Researcher: The target is cytochrome B5 from Corynebacterium: MPPNPNVGDATKLERTFTQEELSIIEDRTFTMEEVAEHNGADGKDAYVVVNDVVYDVSNIPSWVRGMHHGVKAGTDATDQFVNSTHDSKTLEKLTVVGGVEP

The starting design is an antibody Fv: VH: EVQLVESGGGLVQPGGSLRLSCAASGFTLSDYDMSWVRQAPGKGLEWVSVIEDDGKTSYADSVKGRFTISRHNSKNTLYLQMNSLRAEDTAVYYCARDVSGFDVWGQGTTVTVSS VL: DIVMTQSPSFLSASVGDRVTITCRASQGIDIMVAWYQQKPGKAPKLLIYAADRLESGVPSRFSGSGSGTEFTLTISSLQPEDFATYYCQQDSSDPKTTFGQGTKLEIK

The predicted pose of the binder on its target:
């Protein structure tokens, strides 16, 4: 089979947000220390960061252990996402809960 | 009550084909990554293929181009279509649910490829 | 591919012994390790995930540790039902996962 074209393609970080999502990103910013508290362990919420946007993955069944595809909840998964077979539509299905303070 | 049950194994000649099935109960199969893992007689575990919760598929190099993983969501069933079978494909084939570790396994179905 | 190398491949021990099985990854895999127990004629059973987290229903005498490239499974006091083959697994590579070659634990 040919190589998956999504692997290593950083342009897949370029997604369009709804106005509601943009408002959430602008209104709530997290430090990476705050994100790390949401690590999916011991009943905690599970958050993941991609391209400075914080997503809540707590209710996604495949994230039940606080990890998915070698990505830990509570971490910045931007590089892992770029190097995965997934595309921007995967991000568009997730719940946005804020942005990351630069 | 979470269960996986494989079927479809058997004896087949080299170059032949088989289709394995894995019926899931107690959970929605399409919510999870689902894998096939095989074990040759007296040997260790070898991952074969995965279908991810979003429908993307991947294969071990040893089976690429010959095996196809798929699922039927309304039947809650995972499949492995095996073509161009070789003697080295002889193994017990397990289906398994992946949540950062294979937490649910079926009992396995045996595939024997022999003249 | 990430190669997982277990040691020892074979271990003989007595009931009540403490045993340790080691798994080395060919490159860093953070904590993305699972451990399995397999008895003859049965499917593997998950014991440990995320290097050190105990799967529900697994006895507390089992424990895991490690990060990066070195991982261990420890059984603090062997019971008769613990004689089995043990496998480590890396789940760090997307999409590929690999298993160690196995460690057979037999009664002395």

Numbering sequentially along each chain, how does it sit?

Modeller: Every structure and outcome here is a computational prediction, and none comes from an assay. The Fv mainly covers the target loop from P61 to K72. Heavy-chain D103 and light-chain E55 form salt bridges with target R65, and light-chain D30 forms one with target K72. Heavy-chain D33 and light-chain D94 hydrogen-bond to target H69, while CDR-H2 reaches target T85 and H86 in another loop.

Researcher: What happens with light-chain M32F, in CDR-L1?

Modeller: The calculation favors it, and it becomes the working design. Methionine lies against target M67, G70 and K72. Phenylalanine keeps those contacts and adds target V71, suggesting that a broad, rigid ring fits this stretch better than a flexible chain.

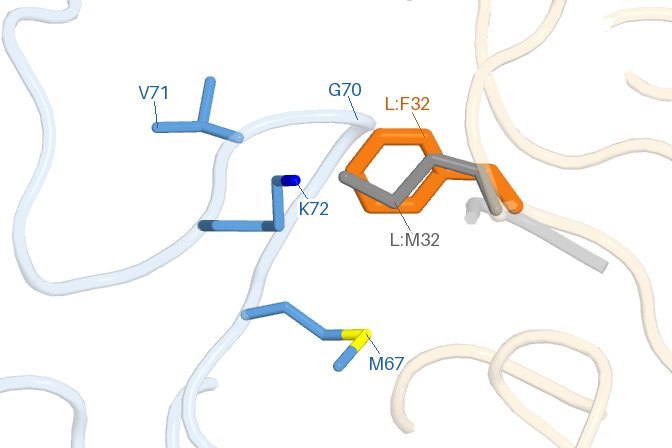
Light-chain M32F, with the old side chain gray, the new one orange, and target M67, G70, V71 and K72 blue. Here and below, any dashes link polar atoms that lie close in one sampled model; only those that persist from model to model count as bonds in the text.

Researcher: And heavy-chain K56Y/V99L?

Modeller: The pair is favored, and both mutations are carried forward. In CDR-H2, tyrosine only grazes target T85 and H86, as lysine does. In CDR-H3, leucine keeps valine's packing and backbone hydrogen bond with target R65 and extends to target S62 and V64. Heavy-chain D33 also gains a hydrogen bond to target H68. Leucine's larger nonpolar surface may help, but neither mutation is tried alone.

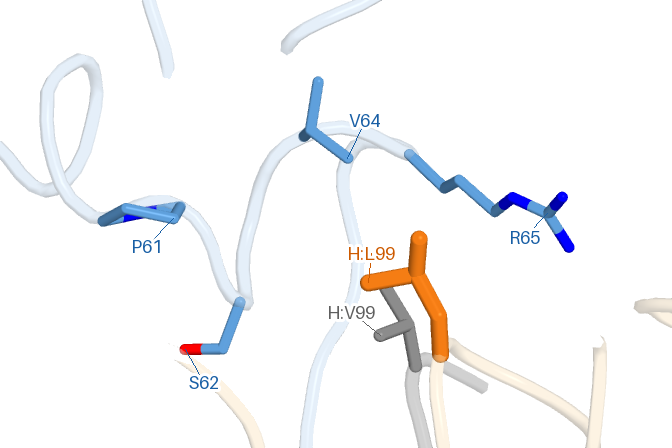
Heavy-chain V99L with target P61, S62, V64 and R65.

Researcher: How does heavy-chain S100R/light-chain D91Q fare?

Modeller: It is strongly disfavored, so the working design stands. Beforehand, the CDR-H3 serine rests on target M67 and the CDR-L3 aspartate brushes target G70. The variant cannot be placed reliably on the target, leaving no new contacts to interpret. The longer side chains might crowd the interface, but either could be responsible.

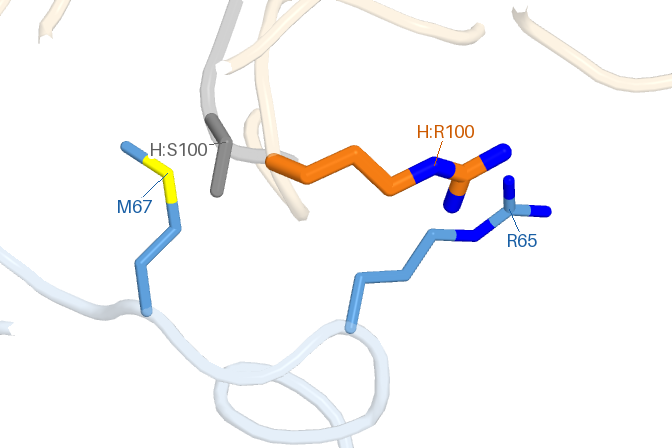
Heavy-chain S100R with target R65 and M67.

Researcher: What about heavy-chain D33S, in CDR-H1?

Modeller: The calculation disfavors it. Aspartate hydrogen-bonds to target H68 and H69, whereas serine keeps only the latter. Light-chain R53 also loses its bond to the backbone of target R65, and gains elsewhere do not compensate. A carboxylate seems to suit this histidine pair better than a hydroxyl, and aspartate stays.

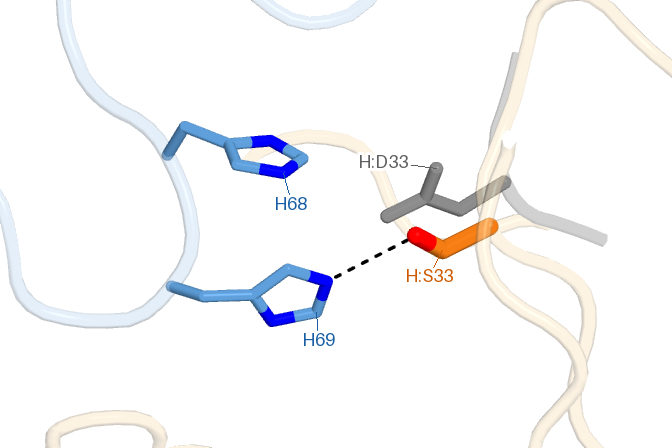
Heavy-chain D33S beside target H68 and H69.

Researcher: And heavy-chain E52D/Y56S, both in CDR-H2?

Modeller: This variant comes out about even and is not kept. Glutamate hydrogen-bonds to target H69 and H86, while the shorter aspartate engages only the latter. Serine replaces tyrosine's glancing contacts with its own bond to target H86. The gains and losses may simply cancel.

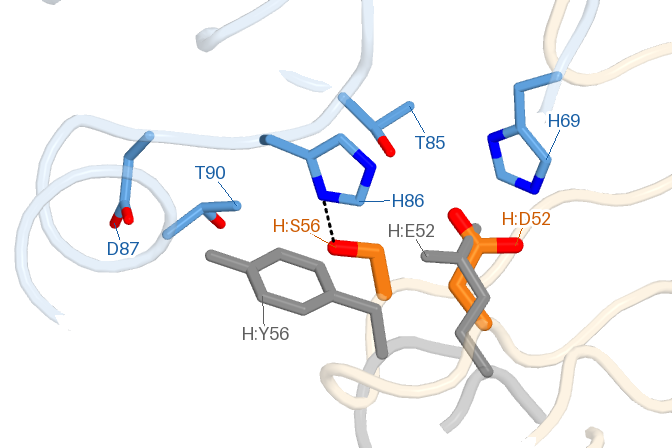
Heavy-chain E52D/Y56S with target H69, T85, H86, D87 and T90.

Researcher: What does light-chain K96W do in CDR-L3?

Modeller: It is favored by the calculation and joins the working design. Lysine has no lasting contact with the target, but tryptophan packs against target H69 and hydrogen-bonds to it through the backbone. The indole plausibly gives the histidine ring a flat surface to rest on. Meanwhile, heavy-chain D33 and E52 give up contacts with target H69 and pack against target H68 and H86, respectively.

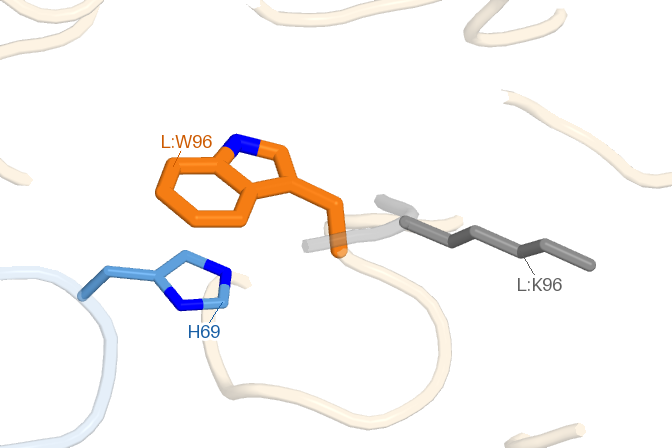
Light-chain K96W beside target H69.

Researcher: And light-chain S93G, in the same loop?

Modeller: The calculation has no real preference, so serine stays. Either residue only skims target H69. Backbone hydrogen bonds from light-chain D91 and S92 to the target disappear without evident cost.

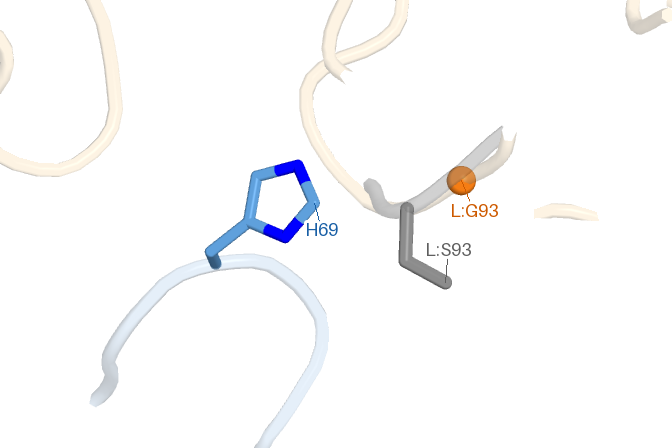
Light-chain S93G with target H69.

Researcher: What about heavy-chain S58F, in CDR-H2?

Modeller: It is disfavored and dropped. Phenylalanine packs against target T85, which serine scarcely reaches. However, heavy-chain D33 trades target H68 for H69, and heavy-chain E52 loses its packing with target H86. The added bulk may unsettle more useful contacts nearby.

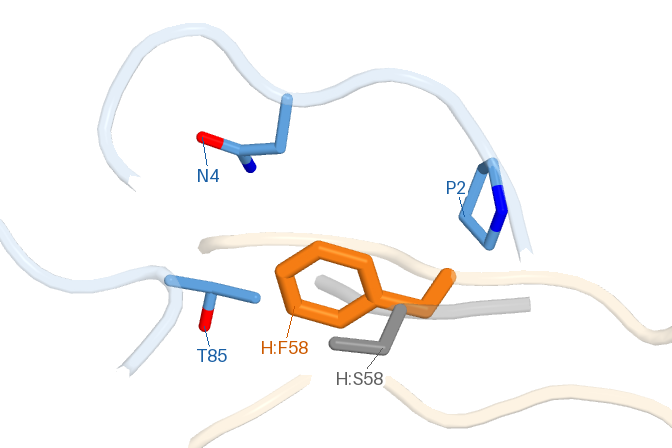
Heavy-chain S58F with target P2, N4 and T85.

Researcher: How does light-chain I31Q, in CDR-L1, compare?

Modeller: It is about level with the working design, which keeps isoleucine. Isoleucine grazes target K72, and glutamine grazes target M67 and K72. With so little contact, the change in polarity appears to matter little.

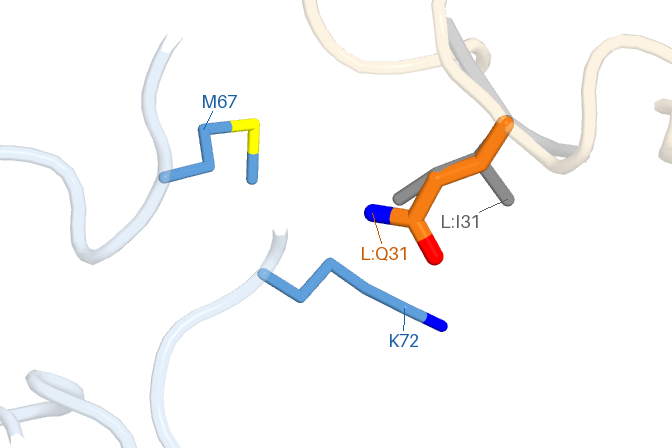
Light-chain I31Q with target M67 and K72.

Researcher: And light-chain W96R?

Modeller: The calculation disfavors it, and tryptophan remains. The packing and backbone bond with target H69 vanish, and arginine, like the original lysine, finds no stable partner. CDR-H2 also loses contacts with target H86, D87 and T90. This position apparently suits an aromatic ring better than a flexible, positively charged chain.

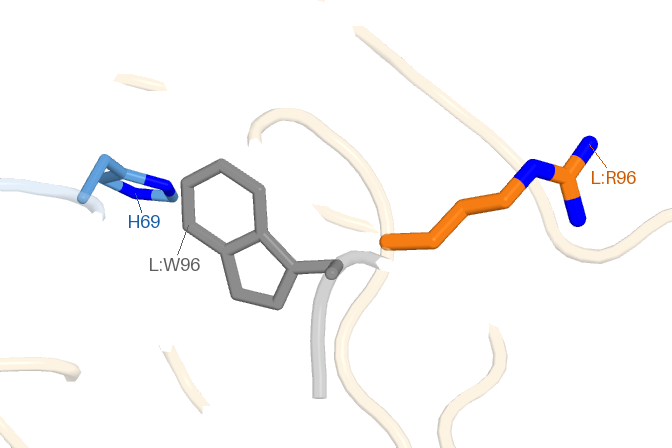
Light-chain W96R with target H69.

Researcher: What happens with heavy-chain D103L, in CDR-H3?

Modeller: It is heavily disfavored and set aside. In the working design, aspartate has only marginal contact with target R65. Leucine has no persistent target contact, and the Fv shifts position. So faint a contact does not explain so large a penalty, although the charge might complement target R65 or help shape CDR-H3.

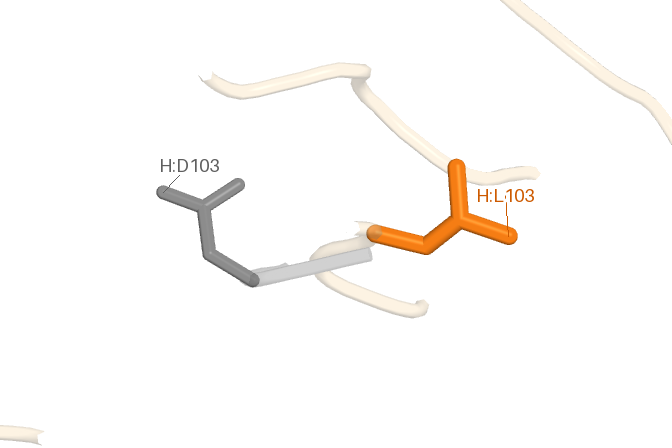
Heavy-chain D103L, with the old binder laid onto the new pose and no target residue close enough to draw.

Researcher: And heavy-chain D33E?

Modeller: The calculation disfavors glutamate, so aspartate is retained. Aspartate bonds to and packs against target H68. Glutamate bonds to both target H68 and H69 and packs against the latter, while light-chain S92 and W96 lose their contacts with that histidine. The longer acid may intrude on CDR-L3. Together with the serine variant, this suggests that both charge and length matter.

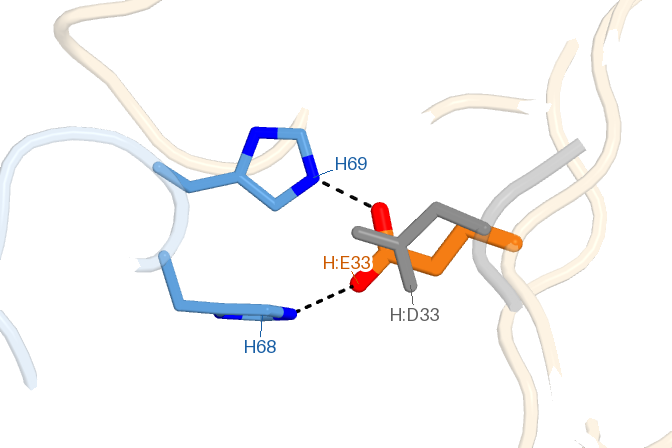
Heavy-chain D33E beside target H68 and H69.

Researcher: What about light-chain F32E?

Modeller: It is disfavored by a wide margin and not adopted. Of the ring's contacts with target M67, G70, V71 and K72, glutamate keeps only the glycine. A nearby lysine might seem to invite an acid, but this glutamate forms no salt bridge to target K72. Nonpolar coverage is probably what counts here.

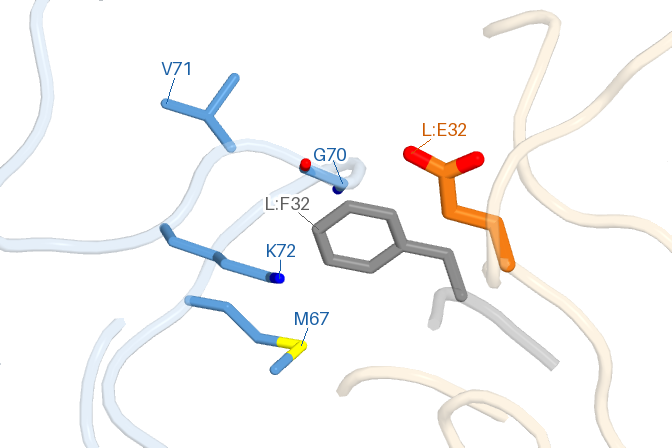
Light-chain F32E with target M67, G70, V71 and K72.

Researcher: How does heavy-chain D54V/light-chain D94S fare?

Modeller: The calculation is roughly indifferent, and neither mutation is kept. In CDR-H2, valine gives up aspartate's hydrogen bond to target T90 and only brushes target H86. In CDR-L3, where aspartate has no lasting contact, serine rests against target H69, but light-chain S92 and W96 lose their backbone bonds to it. These changes may offset one another.

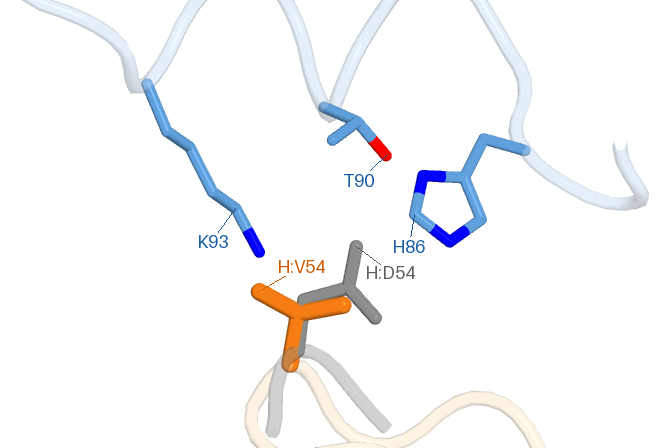
Heavy-chain D54V with target H86, T90 and K93.

Researcher: And light-chain F32S?

Modeller: The calculation strongly disfavors it, and phenylalanine stays. Serine hardly reaches target G70 and loses the rest of the ring's packing. Since both glutamate and this small, neutral residue fare poorly, lost packing is a likelier common cause than charge.

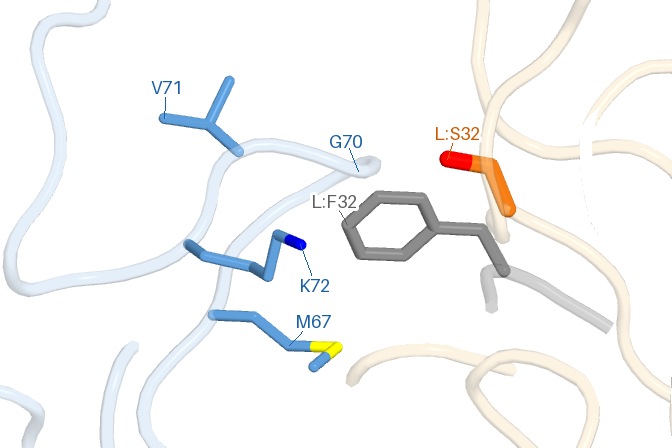
Light-chain F32S with target M67, G70, V71 and K72.

Researcher: What about heavy-chain Y32F, in CDR-H1?

Modeller: It is essentially a tie, so tyrosine remains. Both rings lie against target P61, suggesting that the hydroxyl adds little.

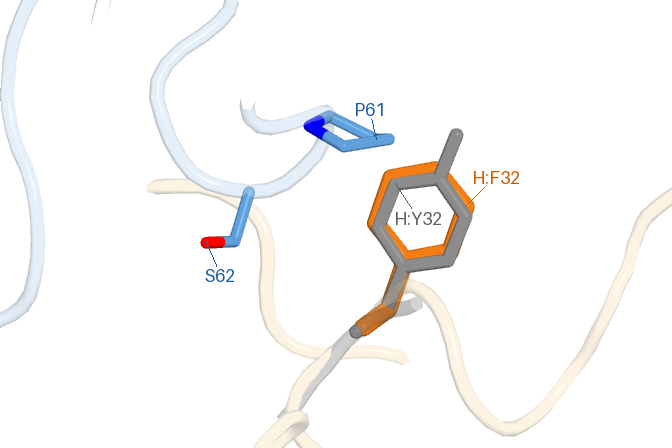
Heavy-chain Y32F with target P61 and S62.

Researcher: Which design comes out best overall?

Modeller: The one carrying heavy-chain K56Y/V99L and light-chain M32F/K96W. The calculation strongly favors it over the start, though confidence in its predicted interface is only moderate. Its sequence is: VH: EVQLVESGGGLVQPGGSLRLSCAASGFTLSDYDMSWVRQAPGKGLEWVSVIEDDGYTSYADSVKGRFTISRHNSKNTLYLQMNSLRAEDTAVYYCARDLSGFDVWGQGTTVTVSS VL: DIVMTQSPSFLSASVGDRVTITCRASQGIDIFVAWYQQKPGKAPKLLIYAADRLESGVPSRFSGSGSGTEFTLTISSLQPEDFATYYCQQDSSDPWTTFGQGTKLEIK

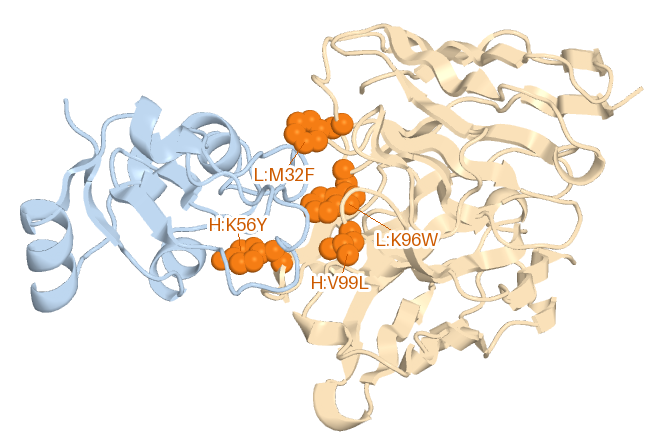
The whole final complex, with the target pale blue, the binder pale orange, and side chains that differ from the start as orange spheres.

Researcher: So what does this target want from a binder?

Modeller: The predictions favor aromatic rings against its main loop: phenylalanine at light-chain 32 over target M67, G70, V71 and K72, and tryptophan at light-chain 96 on target H69. They favor a short acid at heavy-chain 33, beside target H68, and keeping aspartate at heavy-chain 103. Heavy-chain L99, along target S62, V64 and R65, and heavy-chain Y56, which ends up against target T85, H86 and D87, are supported only as a pair. Light-chain D30 and E55 retain their salt bridges to target K72 and R65, though no variant tests them.

Light-chain 31 and 93 tolerate the changes tried, as does heavy-chain 32. The predictions argue against serine or glutamate at light-chain 32, a positive charge at light-chain 96, a bulky ring at heavy-chain 58, and heavy-chain S100R/light-chain D91Q together. They suggest judging each new contact by what it displaces, especially around target H68, H69 and H86.